# Tuning a minibinder against an Actinoplanes XRE family regulator

The target was a DNA-binding XRE family transcriptional regulator from Actinoplanes, possibly a single domain of the full protein: MTDTAPPHRQVTGDVDGQLIRKLRVEQGFTAATLARKAKPASLQHICDIERGRRKPSPVLLSRIAKALNTTSADLMRTPEAAGVNR

The starting design was a helical minibinder of 75 residues: SRRYRILEAISRRMSELDADIANAKSPEEKAAYLAKYKATIEEVKQTLIDNGFSPSRVKTIAGNFEKKLEYLKAQ

Backbone model:
């Protein structure tokens, strides 16, 4: 209740691969299953996205979000306050 | 949380079986891993029950693995 000014969620930024993994795991999907549901994605591509090693295209992110019953916006990381270098 | 860690362990185990099936070197080896996948789903159901997941959550999670098993058998 402290922050009267800053915290709006930034709707841009990096994809939150850990969140993708969490939502996938909670639904009982293996990474291979998510890759199939979000085609055209390979298993390795999904694994790289979850680990933060690769950024999905907007189309792929949308398909991942649909497969996980959420939205692309929900899968984005919160803004990096430190990343703005203030 | 403890429940997420249980689900994560299940996901790792099932993912290892996915890889075993994908990398099987013969139809016989693939059939053996598919049988192990099926048996592991039953262990997953019991693990979820033992750890307090609701019946509907058990049905959803195990059901998704059962659908995956049927997909893998049809490959």
């Amino acid at each position: 209740m402290t922050d009267t000014a800053p915290p709006h969620r930034q709707v841009t930024g990096d994809v939150d691969g850990q969140l993708i993994r969490k939502l996938r795991v909670e639904q009982g999907f293996t990474a291979a299953t998510l890759a199939r549901k979000a085609k055209p994605a390979s298993l390795q591509h999904i694994c790289d996205i979850e680990r933060g090693r690769r950024k999905p295209s907007p189309v792929l992110l949308s398909r991942i979000a649909k497969a996980l019953n959420t939205t692309s916006a929900d899968l984005m990381r919160t803004p990096e306050a430190a990343g703005v270098n203030r | 949380s403890r429940r997420y860690r249980i689900l994560e362990a299940i996901s790792r185990r099932m993912s290892e079986l996915d890889a075993d099936i994908a990398n099987a070197k013969s139809p016989e080896e693939k059939a053996a891993y598919l049988a192990k996948y099926k048996a592991t789903i039953e262990e997953v159901k019991q693990t979820l029950i033992d750890n307090g997941f609701s019946p509907s959550r058990v049905k959803t999670i195990a059901g998704n693995f059962e659908k995956k098993l049927e997909y893998l058998k049809a490959q």

The site ran from Arg21 to Lys37 of the target, covering the end of one helix, a short loop made of Gly28, Phe29 and Thr30, and the helix that follows. The binder met it with helices 1 and 3. Helix 1 lay across the target's Arg21, Lys22, Arg24, Val25 and Glu26 and reached as far as Thr30. Helix 3 followed the loop from the backbone of Glu26 toward Thr33 and Arg36.

All structures and binding effects here were computed, and would need experiments to confirm them. Each design carried one mutation and was compared with the reference, meaning the best design up to that point.

## Helix 1 and the target's Arg21 to Glu26

The first design, E8S, was predicted to impair binding severely. The binder's Glu8 had formed a salt bridge with the target's Arg21, and with serine in its place no reliable bound arrangement emerged. Serine is short and uncharged, so it probably could neither reach the arginine nor offset its charge. The starting design remained the reference.

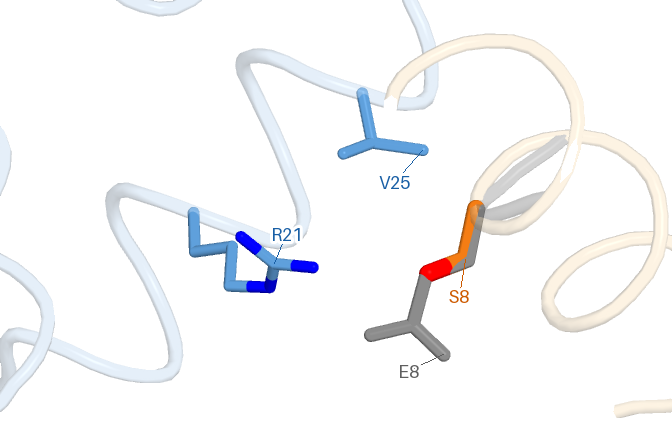
E8S laid onto the reference pose near the target's Arg21 and Val25, with the old side chain in gray, the new one in orange and target residues in blue. Only one of the repeated predictions is pictured each time, with dashes for its possible hydrogen bonds; the discussion ignores those that don't recur across predictions.

L7Y was expected to reduce affinity sharply and was set aside. The binder's Leu7 had rested against the target's Glu26, whose side chain offers a short nonpolar stretch below its charged tip. The tyrosine design could not be placed on the target with confidence. A large, rigid ring may have been too much for the space where the target's helix turns into the loop.

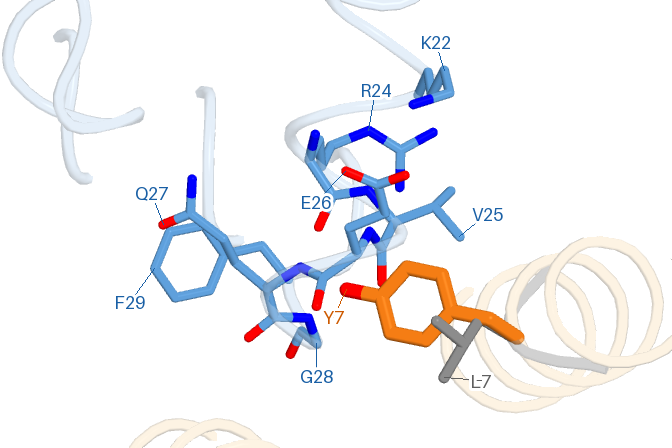
L7Y superimposed on the reference pose, with the target's Lys22 and Arg24 through Phe29.

## Helix 3 and the target's Arg36 and Lys37

With K67E, the prediction was for improved binding. The binder's Lys67 had made no lasting contact with the target, whereas Glu67 formed salt bridges with both Arg36 and Lys37. Reversing the charge likely turned an idle positive residue near a positive patch into a partner for that patch. This design became the reference, and Glu67 was carried forward.

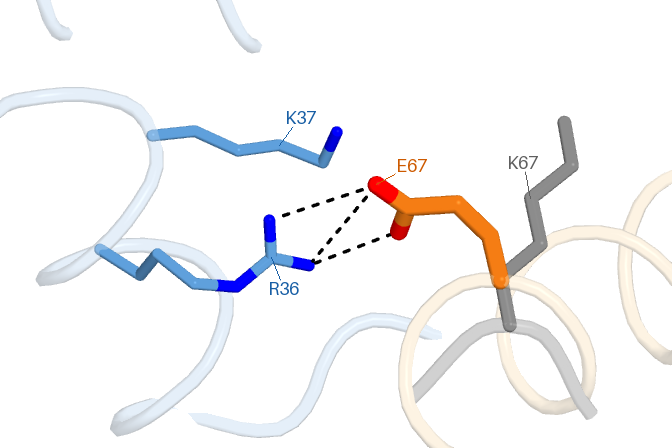
K67E beside the target's Arg36 and Lys37.

## Around the target's loop, and away from it

S11D was predicted to impair binding greatly. The binder's Ser11 had made a hydrogen bond to the target's Arg24, but the aspartate design had no dependable pose and was dropped. An acid beside an arginine can look attractive on paper. However, a carboxylate is bulkier than a hydroxyl and much more costly to strip of water, and this spot near the target's Val25 may have been too tight for it.

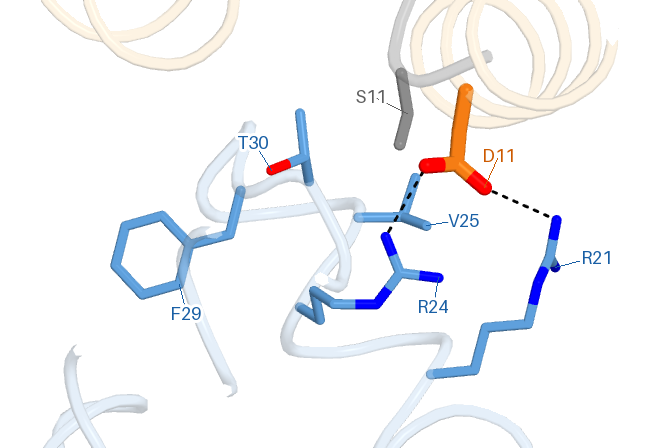
S11D with the target's Arg21, Arg24, Val25, Phe29 and Thr30.

In binder helix 2, T47I was expected to reduce affinity, and the reference stayed as it was. Neither threonine nor isoleucine touched the target in any consistent way. Elsewhere, the binder's Arg12 no longer sat close to the target's Arg21, but separating two positive charges should hardly be a penalty. The contacts did not explain this result.

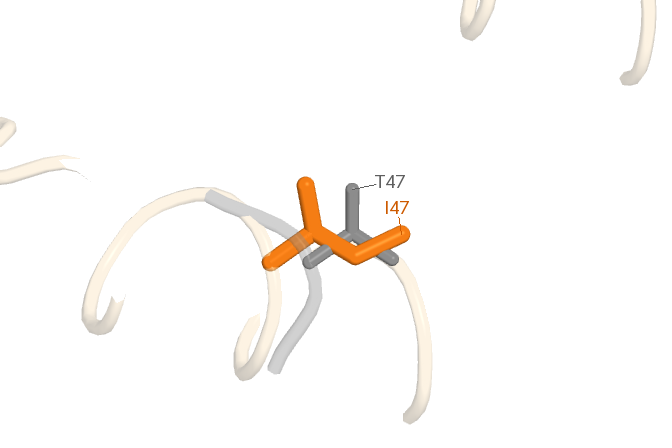
T47I in the binder, with no target residue near enough to be drawn.

A large loss of predicted affinity followed from F65A, which was not kept. The binder's Phe65 had lain against Gly28 in the target's loop, and the alanine design found no convincing position on the target. Because glycine has no side chain, it leaves backbone exposed for a flat ring to cover. A lone methyl group probably left that surface bare, and may also have loosened the binder's own packing.

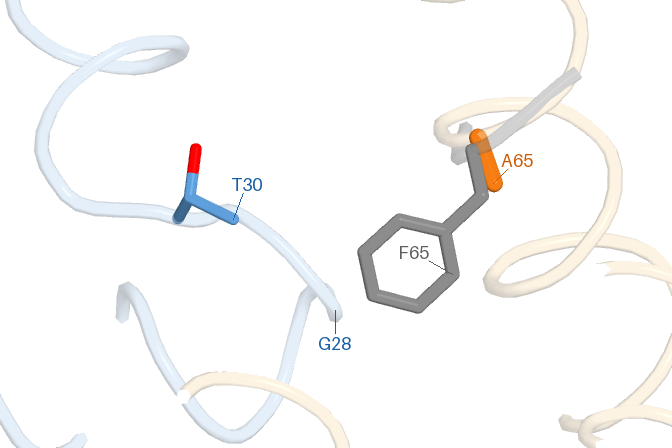
F65A next to the target's Gly28 and Thr30.

## Along helix 1, from Leu7 to Asp18

The L7N design was predicted to bind far more weakly than the reference. Where the binder's leucine had packed against the target's Glu26, asparagine gave no trustworthy complex. The two side chains are similar in size, which suggested that filling the space was not enough and that leucine's nonpolar character mattered. Leu7 stayed.

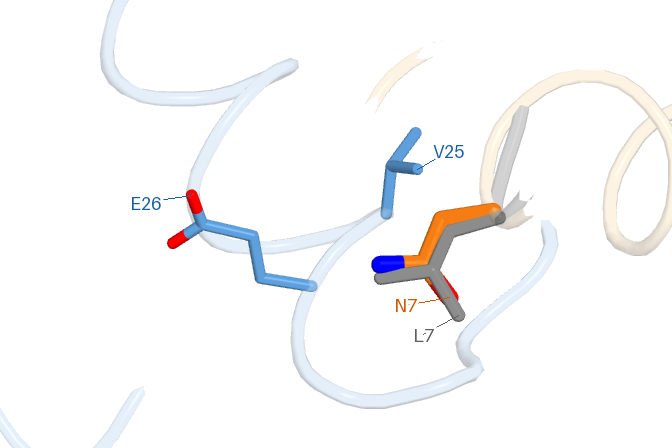
L7N overlaid on the reference pose, near the target's Val25 and Glu26.

D18N, too, was expected to reduce affinity markedly. The binder's Asp18 had hydrogen-bonded to the target's Thr30, and the asparagine design could not be docked reliably. Asparagine keeps the shape of aspartate but loses the charge and trades an accepting oxygen for a donating nitrogen. Thr30 sits just before the start of a target helix, where negative charge is often favorable, so the carboxylate itself may have been important. The mutation was discarded.

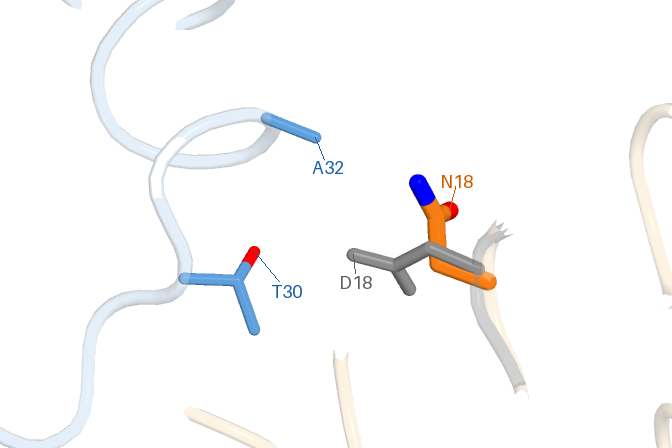
D18N placed on the reference pose, with the target's Thr30 and Ala32.

For L7D, the predicted damage to binding was severe. The binder lost the leucine that had leaned on the target's Glu26, and no well-defined complex remained. Aspartate would remove nonpolar surface while bringing a negative charge toward a glutamate, and either effect could have contributed. The reference did not change.

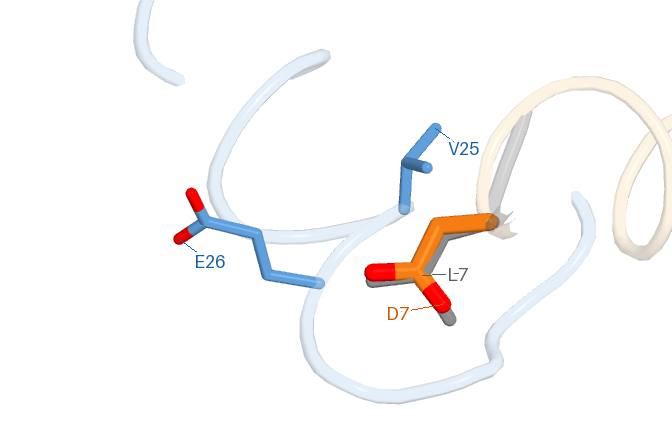
L7D modelled on the reference pose beside the target's Val25 and Glu26.

R12K was predicted to impair binding heavily and was rejected. The binder's Arg12 had been close to the target's Arg21, a pairing of like charges, yet the lysine design lacked a credible pose altogether. The contacts offered no clear reason, since both residues are positive. Arginine's flat guanidinium group can stack with another arginine or support neighbors on its own helix, but those remained only possibilities.

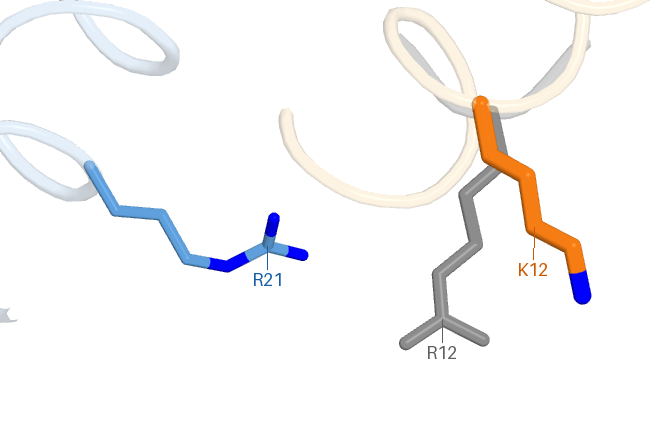
R12K laid onto the reference pose near the target's Arg21.

L7V was expected to lower affinity by a wide margin, so leucine was again retained. Its packing against the target's Glu26 gave way to a design with no reliable placement. Valine is nonpolar, but it is shorter than leucine and less comfortable in a helix. Together with the tyrosine, asparagine and aspartate designs, this suggested that binder position 7 needed both the nonpolar character and the particular shape of leucine.

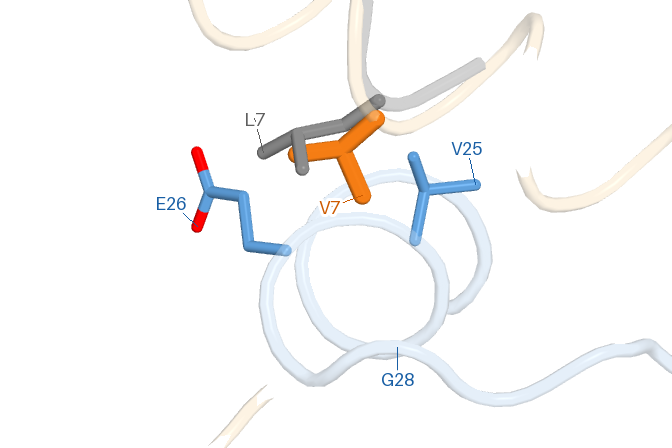
L7V overlaid on the reference pose, with the target's Val25, Glu26 and Gly28.

## The target's Thr30, Thr33 and Arg36

D18E was predicted to improve binding. In the reference, the binder's Asp18 had made just its hydrogen bond to the target's Thr30, while Glu18 kept that bond and also packed against the threonine. Unlike asparagine, glutamate preserved the negative charge, and its extra methylene probably allowed a more comfortable reach. The design carrying both Glu18 and Glu67 became the reference.

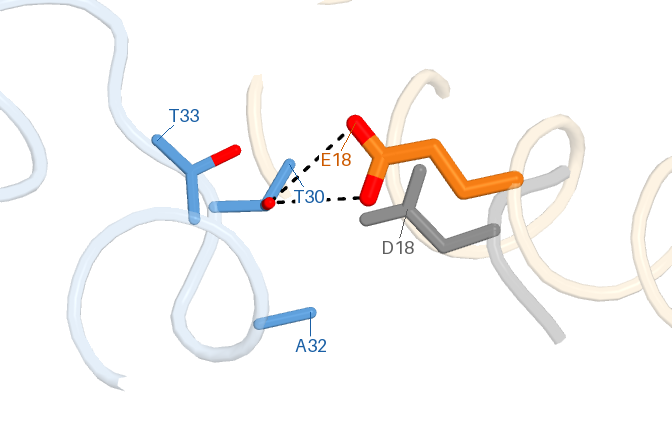
D18E alongside the target's Thr30, Ala32 and Thr33.

Affinity was expected to be enhanced by K68Q. The binder's Lys68 had hydrogen-bonded to the target's Thr33, but it also held a positive charge close to Arg36. Gln68 formed hydrogen bonds with both residues and packed against Thr33. A neutral amide can both donate and accept hydrogen bonds, which seemed to replace a repulsion with a useful contact. Gln68 joined Glu18 and Glu67 in the new reference.

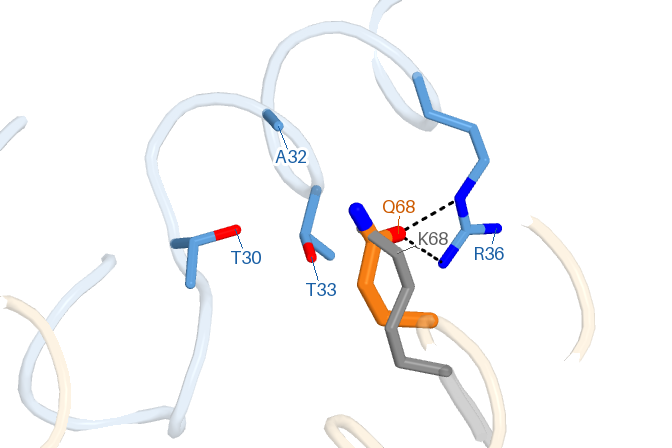
K68Q among the target's Thr30, Ala32, Thr33 and Arg36.

At the same position, Q68D was predicted to impair binding substantially. Asp68 retained glutamine's hydrogen bond and packing with the target's Thr33, and it exchanged the hydrogen bond to Arg36 for a salt bridge. Farther along helix 3, however, the binder's Asn64 lost its hydrogen bond to the backbone of the target's Gln27. The shorter side chain may have pulled the helix out of position, or its charge may have been awkward next to the binder's Glu67. A new salt bridge was no guarantee of a gain, and Gln68 stayed.

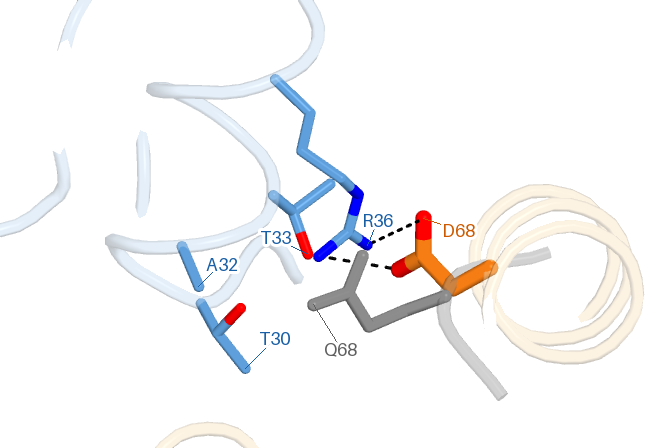
Q68D with the target's Thr30, Ala32, Thr33 and Arg36.

E18F was expected to reduce affinity drastically and was not adopted. The binder's Glu18 had both bonded to and packed against the target's Thr30, whereas Phe18 lay on the target's Ala32 and Leu43. Helix 3 suffered as well: Asn64 lost its bond to the Gln27 backbone, Phe65 left Gly28, and Gln68 lost its bond to Thr33. The ring apparently found a nonpolar patch at the price of shifting the binder. As with asparagine, removing the acid at this position went badly in the prediction.

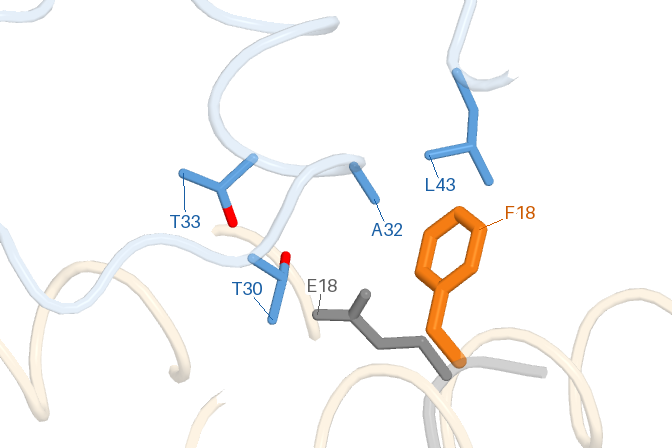
E18F near the target's Thr30, Ala32, Thr33 and Leu43.

## Helix 3 and the backbone of the target's Glu26

R57K was predicted to leave binding essentially unchanged. Like the binder's Arg57, Lys57 donated a hydrogen bond to the backbone of the target's Glu26. The binder's Ile61 also gained a contact with the target's Gly28, without any clear benefit. A backbone carbonyl can accept a bond from either long, positive side chain, which probably explained the tolerance. The reference kept its arginine.

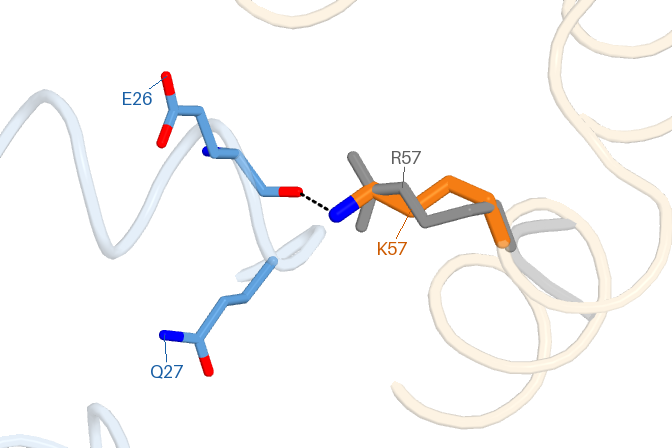
R57K beside the target's Glu26 and Gln27.

## The whole interface

The best design overall combined D18E, K67E and K68Q: SRRYRILEAISRRMSELEADIANAKSPEEKAAYLAKYKATIEEVKQTLIDNGFSPSRVKTIAGNFEEQLEYLKAQ

It was predicted to bind far better than the starting design, and its interface was modelled with confidence.

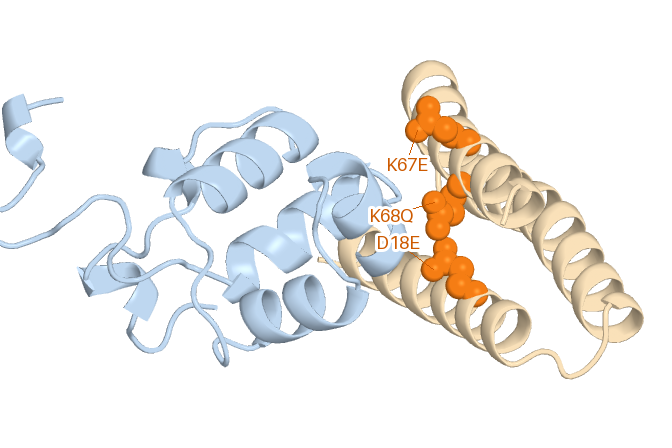
The final complex, with the target in pale blue, the binder in pale orange and the side chains that differ from the start as orange spheres.

On binder helix 1, the predictions favored Glu8 to pair with the target's Arg21, a small, neutral Ser11 to bond with Arg24, and an acid at position 18 to meet Thr30, with glutamate preferred over aspartate. Leu7 and Arg12 were worth keeping even though neither made a steady target contact in the final model. Tyr4 covered the target's Lys22, Val25 and Glu26, but was never varied.

On helix 3, they favored arginine or lysine at position 57 for the backbone of the target's Glu26, a broad ring at 65 over Gly28, glutamate at 67 for Arg36 and Lys37, and neutral glutamine at 68 between Thr33 and Arg36. The binder's Asn64, against the target's Gln27 and Phe29, and Tyr71, against Arg36, completed the interface without being tested.

The predictions argued against lysine facing the target's Arg36, against removing the acids at binder positions 8 and 18, and against shrinking Phe65, reshaping Leu7 or putting isoleucine at 47. They also warned against treating every target arginine as an invitation for an acid: glutamate at 67 helped predicted binding, while aspartate at 11 or 68 hurt it badly.